User: What is the target?

Reply: It is the endoribonuclease YbeY from Mesoplasma florum, or possibly one domain of it.

User: Which site does the binder cover? Here are the sequences.

Target: MISIDFINETDLKVKEWEDLAKQIINSGFKYLKLKNKINLSITFLDSEPAQKINQEYRNHSYIPDVTSFPIEMSPQEIKALGYQEIGDIFICIEEAERKSIKYDHSLKEEMGFLFTHGFLHLMGYDHETNEKDEEEMFFIQDEILKINKINYTIKFTEEDYKEIEEKDE

Starting binder, an 82-residue minibinder: MSSGESRWVIVIAPINRDGEPRVEVLLYYVPPDEDVDAKVEEFRREDPSAIVIPLENVPPIVPMNLADRLWARLEEILAAEQ

In silico complex, binder last:
Amino acid sequence: MISIDFINETDLKVKEWEDLAKQIINSGFKYLKLKNKINLSITFLDSEPAQKINQEYRNHSYIPDVTSFPIEMSPQEIKALGYQEIGDIFICIEEAERKSIKYDHSLKEEMGFLFTHGFLHLMGYDHETNEKDEEEMFFIQDEILKINKINYTIKFTEEDYKEIEEKDE
Amino acid sequence: MSSGESRWVIVIAPINRDGEPRVEVLLYYVPPDEDVDAKVEEFRREDPSAIVIPLENVPPIVPMNLADRLWARLEEILAAEQ
Repeated sequence: MISIDFINETDLKVKEWEDLAKQIINSGFKYLKLKNKINLSITFLDSEPAQKINQEYRNHSYIPDVTSFPIEMSPQEIKALGYQEIGDIFICIEEAERKSIKYDHSLKEEMGFLFTHGFLHLMGYDHETNEKDEEEMFFIQDEILKINKINYTIKFTEEDYKEIEEKDE
Repeated sequence: MSSGESRWVIVIAPINRDGEPRVEVLLYYVPPDEDVDAKVEEFRREDPSAIVIPLENVPPIVPMNLADRLWARLEEILAAEQ
């Protein structure tokens, strides 16, 4: 069972995105065969607040479309609480729209990708450490998107990731 | 598993008020001059039944949202136990 706390810090209507997030994350929960009930939050931000979080907590200057902050809980803590808090996802819809145009996707396809990507990060998957972890995460991501009938082709280049990593330093 | 600077500790503690079991959520900001691990150990020592979750290198909205989610969940549980 999944509980998502949605916070809208924008003046945009987000109901469509809340419904999509519930659909995708429920599919991810089933795909990963998770045993614990999970809770998370999703916050929609404008570009300036999203960039500020990225600057202060990720040491990046670009506007992120998604940023996640996982929470780690011990098995004993999860048992005592009765569910697992997995963390927070921050989404910038404005930047997602810019990327949808750049990569020739609908906004729904881009948002679907971001919800899947953010969820997998909260679950401890990573694409920035090595190729094996990257391949695993992208495979699972693609499978979840297919279940939800979202046609998404990852169109970033290795060059884009290298630029992001260099700015991290 | 904590690898960065932590400034926050969430404490979820059972209490007993007038014979009625209840749960409280405390959101503690850890000042720069305090040691987070020491504070976590202090909270756990004071109440071994408490759930103590440190949050490291996160914006303040993260622990604030977590506290709100925990409180909302407790309200749901209490309402179902009528």

Reply: It covers a hydrophobic surface including target Y57, F69, I71, M73, L81 and F90, bordered by acidic D5, E77, E85 and D88. The binder presents mainly its third strand, the following loop and its second helix. All structures and binding effects here are computed, not measured.

User: Binder R69, in the second helix, touches target D5 and L40 and forms salt bridges with E85 and D88. Does binding survive R69->H intact?

Reply: No, predicted binding weakens sharply, with no reliable pose. Histidine is shorter and mostly neutral, so in this setting it probably cannot replace those salt bridges.

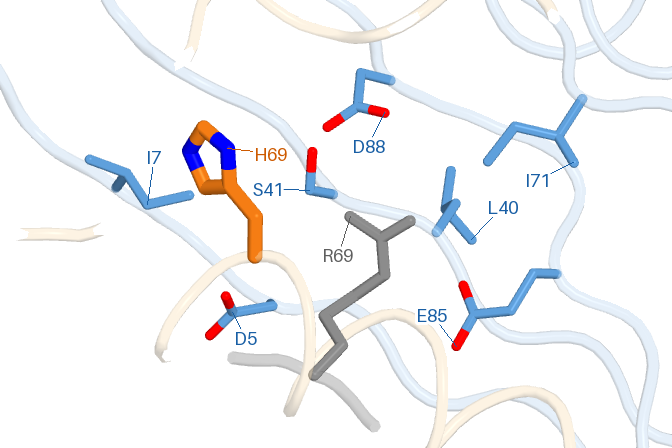
R69->H overlaid on the earlier pose near target D5, E85 and D88, with the old side chain gray, the new one orange and target residues blue. Throughout, dashed lines are the polar contacts of just the one model drawn; a bond that most other predictions lack is treated as absent in the text.

User: Next come M1->L, L55->A and L70->F. M1 has no steady contact, strand residue L55 meets target I71, and helical L70 meets target L81. Is this a stronger binder than the running best, or a weaker one?

Reply: A much weaker one, by prediction, and its placement is uncertain. Alanine may leave a gap, or phenylalanine may crowd its neighbors; the effects cannot be separated.

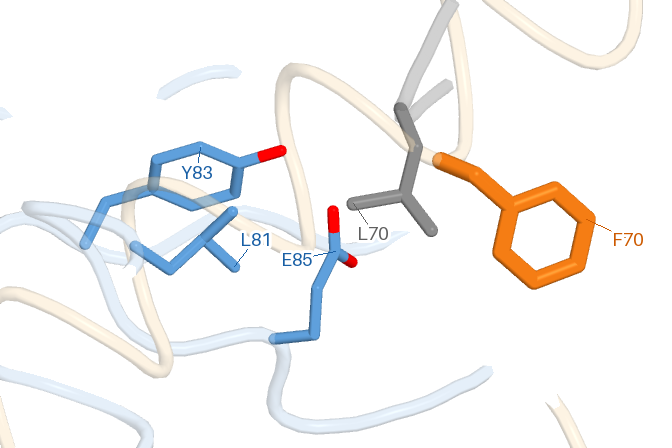
L70->F overlaid on the earlier pose near target L81, Y83 and E85.

User: Loop residue P59 rests against target I53, Y57 and F69. In the helix, I61 meets target F90, and L66 meets target I71 and E85. Would P59->I, I61->L and L66->N make binding weaker or stronger?

Reply: Far weaker, most likely, with no dependable pose predicted. Losing proline may loosen the loop, and polar asparagine seems a poor partner for target I71.

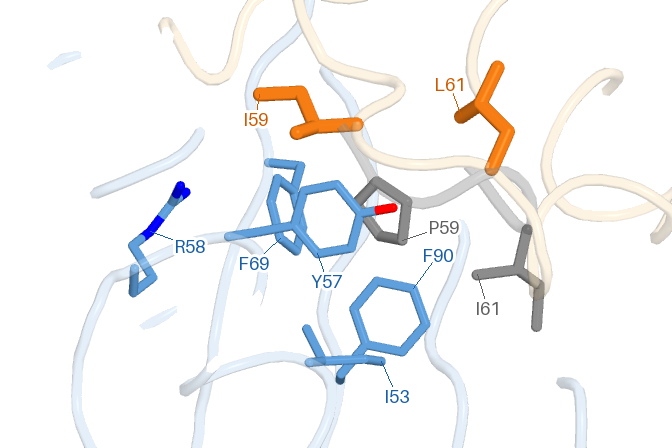
P59->I and I61->L overlaid on the earlier pose near target I53, Y57, F69 and F90.

User: Consider M1->K, I53->M and V62->K. M1 is free, strand residue I53 touches target M73, and helical V62 touches target F69, D88 and F90. Is it correct that this variant outperforms the running best?

Reply: Incorrect; it is predicted to underperform badly and finds no convincing pose. Burying lysine among aromatic rings is one plausible cost.

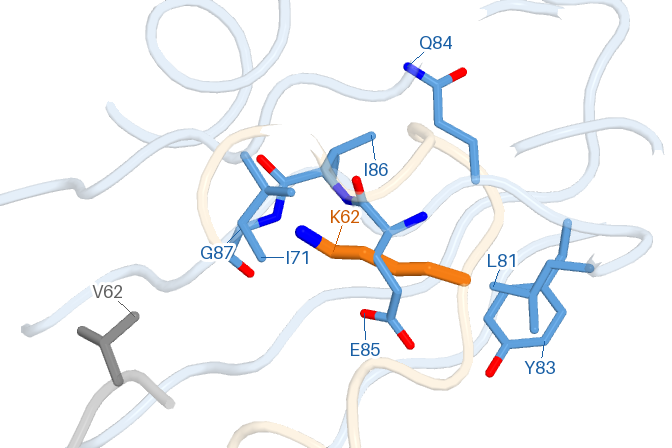
V62->K overlaid on the earlier pose near target I71, Y83 and E85.

User: Helical M64 and D68 lack steady contacts, while R69 bridges to target E85 and D88. Is the variant with M64->E, D68->R and R69->H worth pursuing?

Reply: Yes, it is predicted to bind better and becomes the running best. R68 forms a salt bridge with target D5, and H69 hydrogen-bonds to target D5, S41 and E85, though E64 stays free. Binder N65 gains a hydrogen bond to target D88. Binder R73 gains one to the backbone of target L81 and escapes the like charge of target K37. Since R69->H alone fares badly, its companions evidently matter, perhaps by keeping a positive charge near the acidic patch.

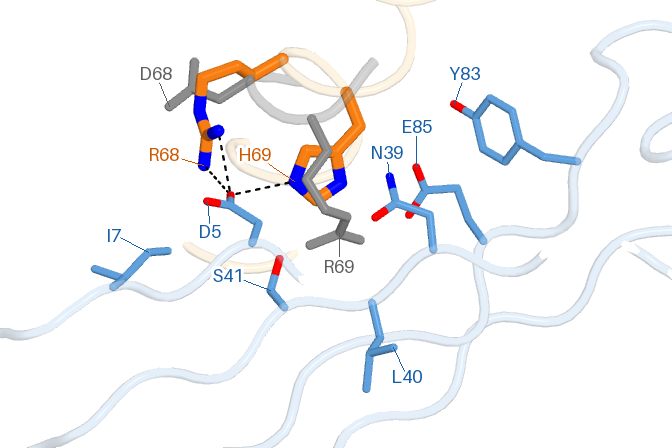
R69->H and D68->R near target D5, S41 and E85.

User: Binder L55 meets target I71, V62 sits against target F69 and F90, and N65 bonds to target D88. Does binding withstand L55->Y, V62->E and N65->T?

Reply: No, it falls steeply in the prediction, leaving the pose unresolved. Glutamate would bring negative charge beside those rings and target D88, while tyrosine may be too bulky and threonine too short.

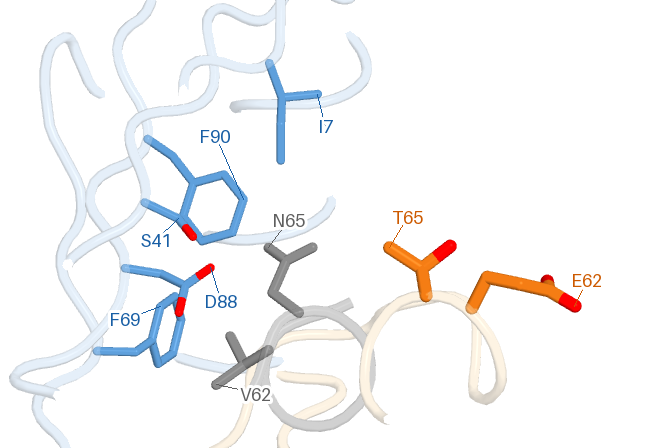
V62->E and N65->T overlaid on the earlier pose near target F69, D88 and F90.

User: R44, in the first helix, grazes target E77. P59 contacts target Y57 and F69, and R73 engages target L81 and Y83. Which describes R44->D, P59->E and R73->F together, stronger or weaker?

Reply: Much weaker, as modelled, without a trustworthy pose. Aspartate could repel target E77, glutamate suits an aromatic surface poorly, and phenylalanine cannot donate the hydrogen bond to target L81.

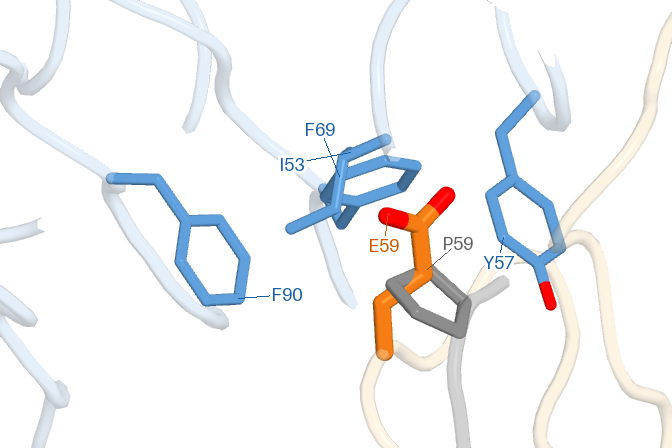
P59->E overlaid on the earlier pose near target I53, Y57 and F69.

User: Helical W71 has no steady target contact. Would W71->R bind weaker than the running best, or stronger?

Reply: Far weaker, the prediction suggests. R71 makes no steady contact either, yet the binder shifts. Binder L66 leaves target I71, and hydrogen bonds vanish from binder H69 to target E85 and from binder N57 to the backbone of target Y57. The cause appears indirect.

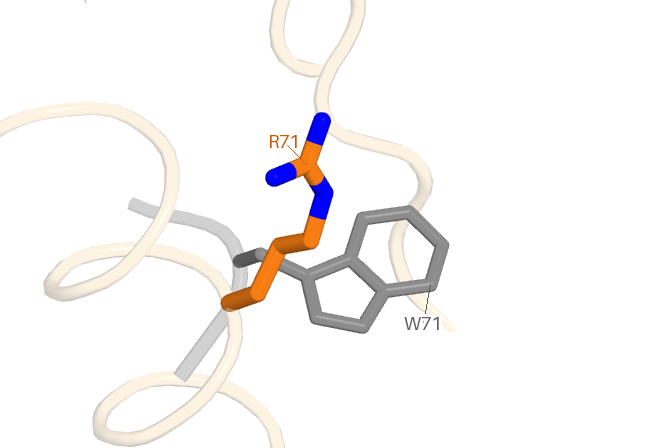
W71->R, with no target residue close enough to draw.

User: Now take S6->E, E64->A and H69->R. Loop residue S6 and helical E64 are free, while H69 bonds to target D5, S41 and E85. Is it fair to say this beats the running best?

Reply: No, it is predicted to underperform. E6 and A64 remain free, and R69 regains salt bridges with target E85 and D88. However, binder N65, R68 and R73 lose their bonds to target D88, D5 and L81, respectively. Histidine may fit this surrounding network better, though the other mutations could contribute.

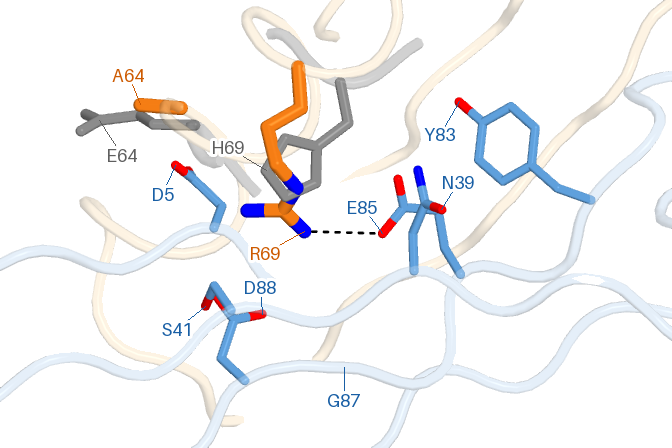
H69->R and E64->A, with target D5, E85 and D88.

User: Loop residue S3, first-strand N16 and helical W71 all lack steady target contacts. Are S3->A, N16->R and W71->R together worth pursuing?

Reply: Yes, computed binding improves, making this the running best. A3 touches target E56, while neither arginine makes steady contact. Binder H69 adds a hydrogen bond to target N39, and binder L70 moves from target L81 to Y83. W71->R is harmful alone, so the companions seem to compensate, but the contacts do not show how.

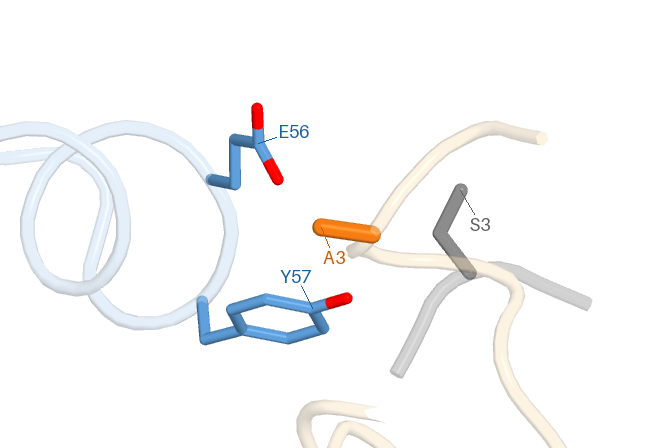
S3->A near target E56 and Y57, with the old binder overlaid on the new pose.

User: P59 lies against target Y57 and F69, R68 pairs with target D5, and helical I77 touches target L81. Does binding survive P59->A, R68->L and I77->L?

Reply: No, it is expected to weaken greatly, and no pose is credible. Leucine at 68 cannot form a salt bridge, and alanine at 59 would cover less aromatic surface; either could matter.

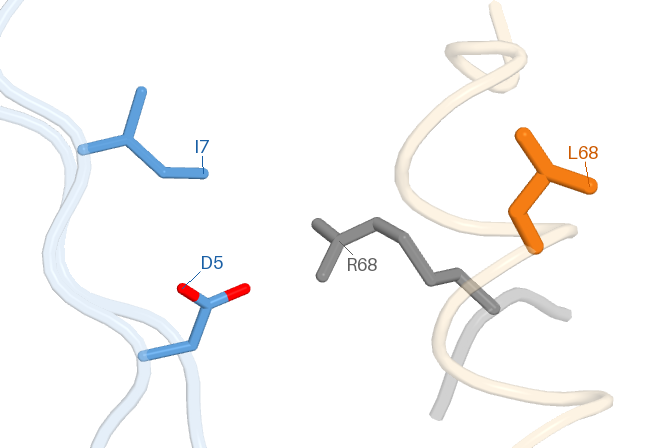
R68->L overlaid on the earlier pose near target D5 and I7.

User: What about I77->V alone, shortening the side chain that meets target L81: a stronger binder or a weaker one?

Reply: A weaker one, according to the prediction. Valine loses that contact, apparently for lack of reach. Hydrogen bonds also disappear from binder V52, H69 and R73 to target E77, N39 and L81, respectively, so the cost may be spread across the interface.

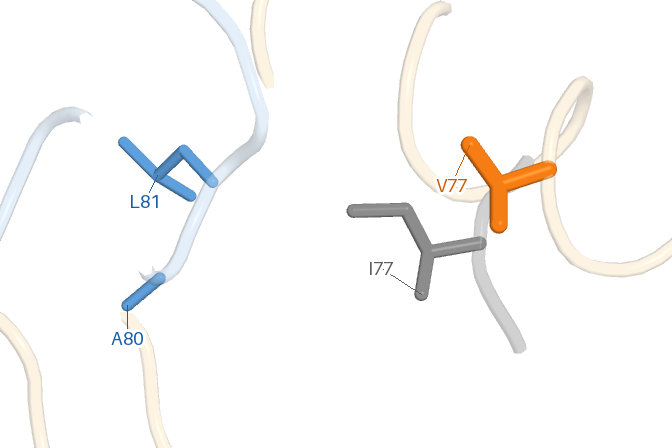
I77->V beside target A80 and L81.

User: R44 forms a salt bridge with target E77, L66 contacts target I71 and E85, and R73 engages target L81 and Y83. Would R44->K, L66->S and R73->E weaken binding or strengthen it?

Reply: Most likely weaken it greatly, and the modelled pose shifts. K44 loses its partner, and S66 only brushes target I71 and E85. E73 gains a salt bridge with target K37 but loses the bond to target L81. The new charge pair seems insufficient to offset the losses.

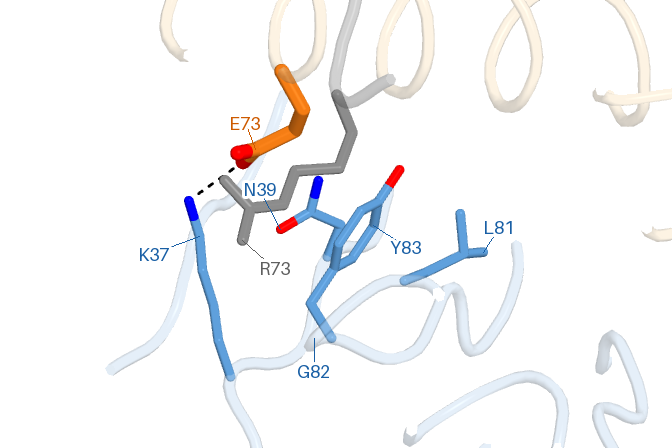
R73->E near target K37, L81 and Y83.

User: R68 pairs with target D5. Is it correct that R68->Y outperforms the running best?

Reply: Incorrect; predicted binding is far worse. Tyrosine only skims target D5, and binder H69 exchanges its hydrogen bond to D5 for one to target S3. Binder V52 and N57 lose hydrogen bonds too. This single mutation suggests that positive charge at 68 helps anchor the helix.

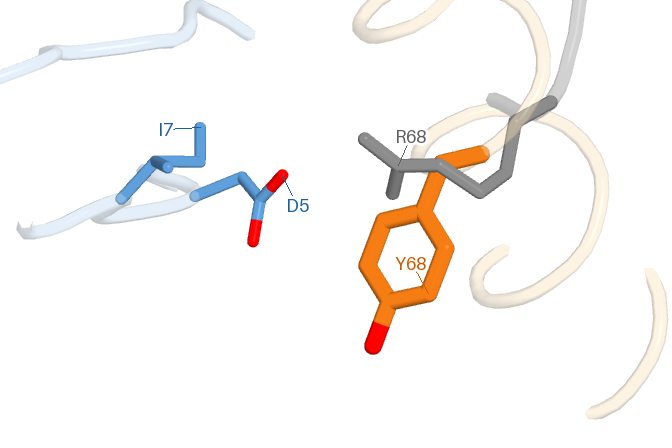
R68->Y beside target D5 and I7.

User: P14, in the first strand, has no steady target contact. Is P14->R worth pursuing?

Reply: Yes, it is predicted to bind better and becomes the running best. R14 makes no steady contact either. Binder I53 gains contact with target I71, while binder L70 and I77 leave target Y83 and L81, respectively. Removing proline might relax the strand, but the contacts do not explain the gain.

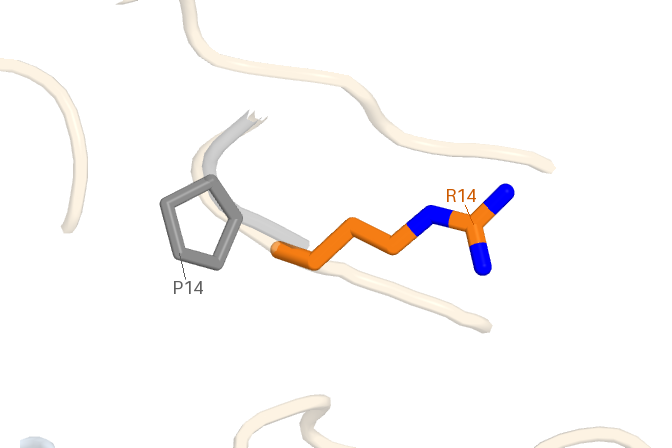
P14->R, with no target residue close enough to draw.

User: Which design is best overall?

Reply: That last variant, carrying S3->A, P14->R, N16->R, M64->E, D68->R, R69->H and W71->R. It is predicted to bind far better than the start, with a confidently modelled interface.

Final binder: MSAGESRWVIVIARIRRDGEPRVEVLLYYVPPDEDVDAKVEEFRREDPSAIVIPLENVPPIVPENLARHLRARLEEILAAEQ

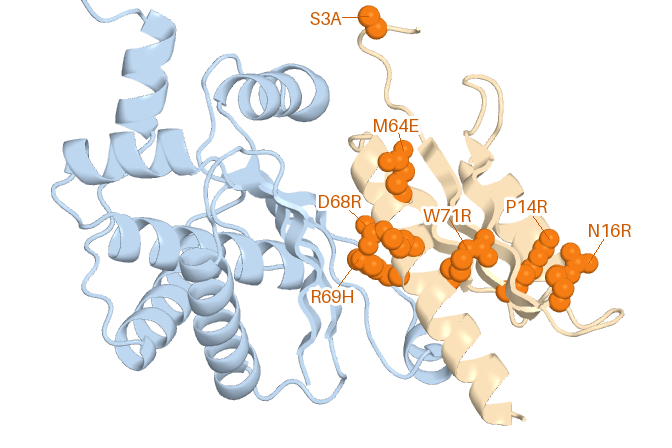
The final complex, with the target pale blue, the binder pale orange and side chains that differ from the start as orange spheres.

User: What does this target want from a binder?

Reply: The predictions favor a hydrophobic center. Binder I51, I53 and L55 cover target L81, M73 and I71, while binder V58, P59, I61, V62 and L66 cover target Y57, F69, F90 and I71. Variants placing charged or polar side chains at 59, 62 or 66 fare badly, though always alongside other mutations.

Around that center, they favor positive charges and hydrogen-bond donors: binder R44 at target E77, N65 at target D88, R68 at target D5, and R73 at the backbone of target L81. Binder H69 suits target D5, N39 and E85 in the designs carrying E64 and R68.

They argue against removing the charge at 68, shortening I77, or introducing H69 or R71 in isolation. Even positions without target contacts can change predicted binding, so each mutation needs judging in its context.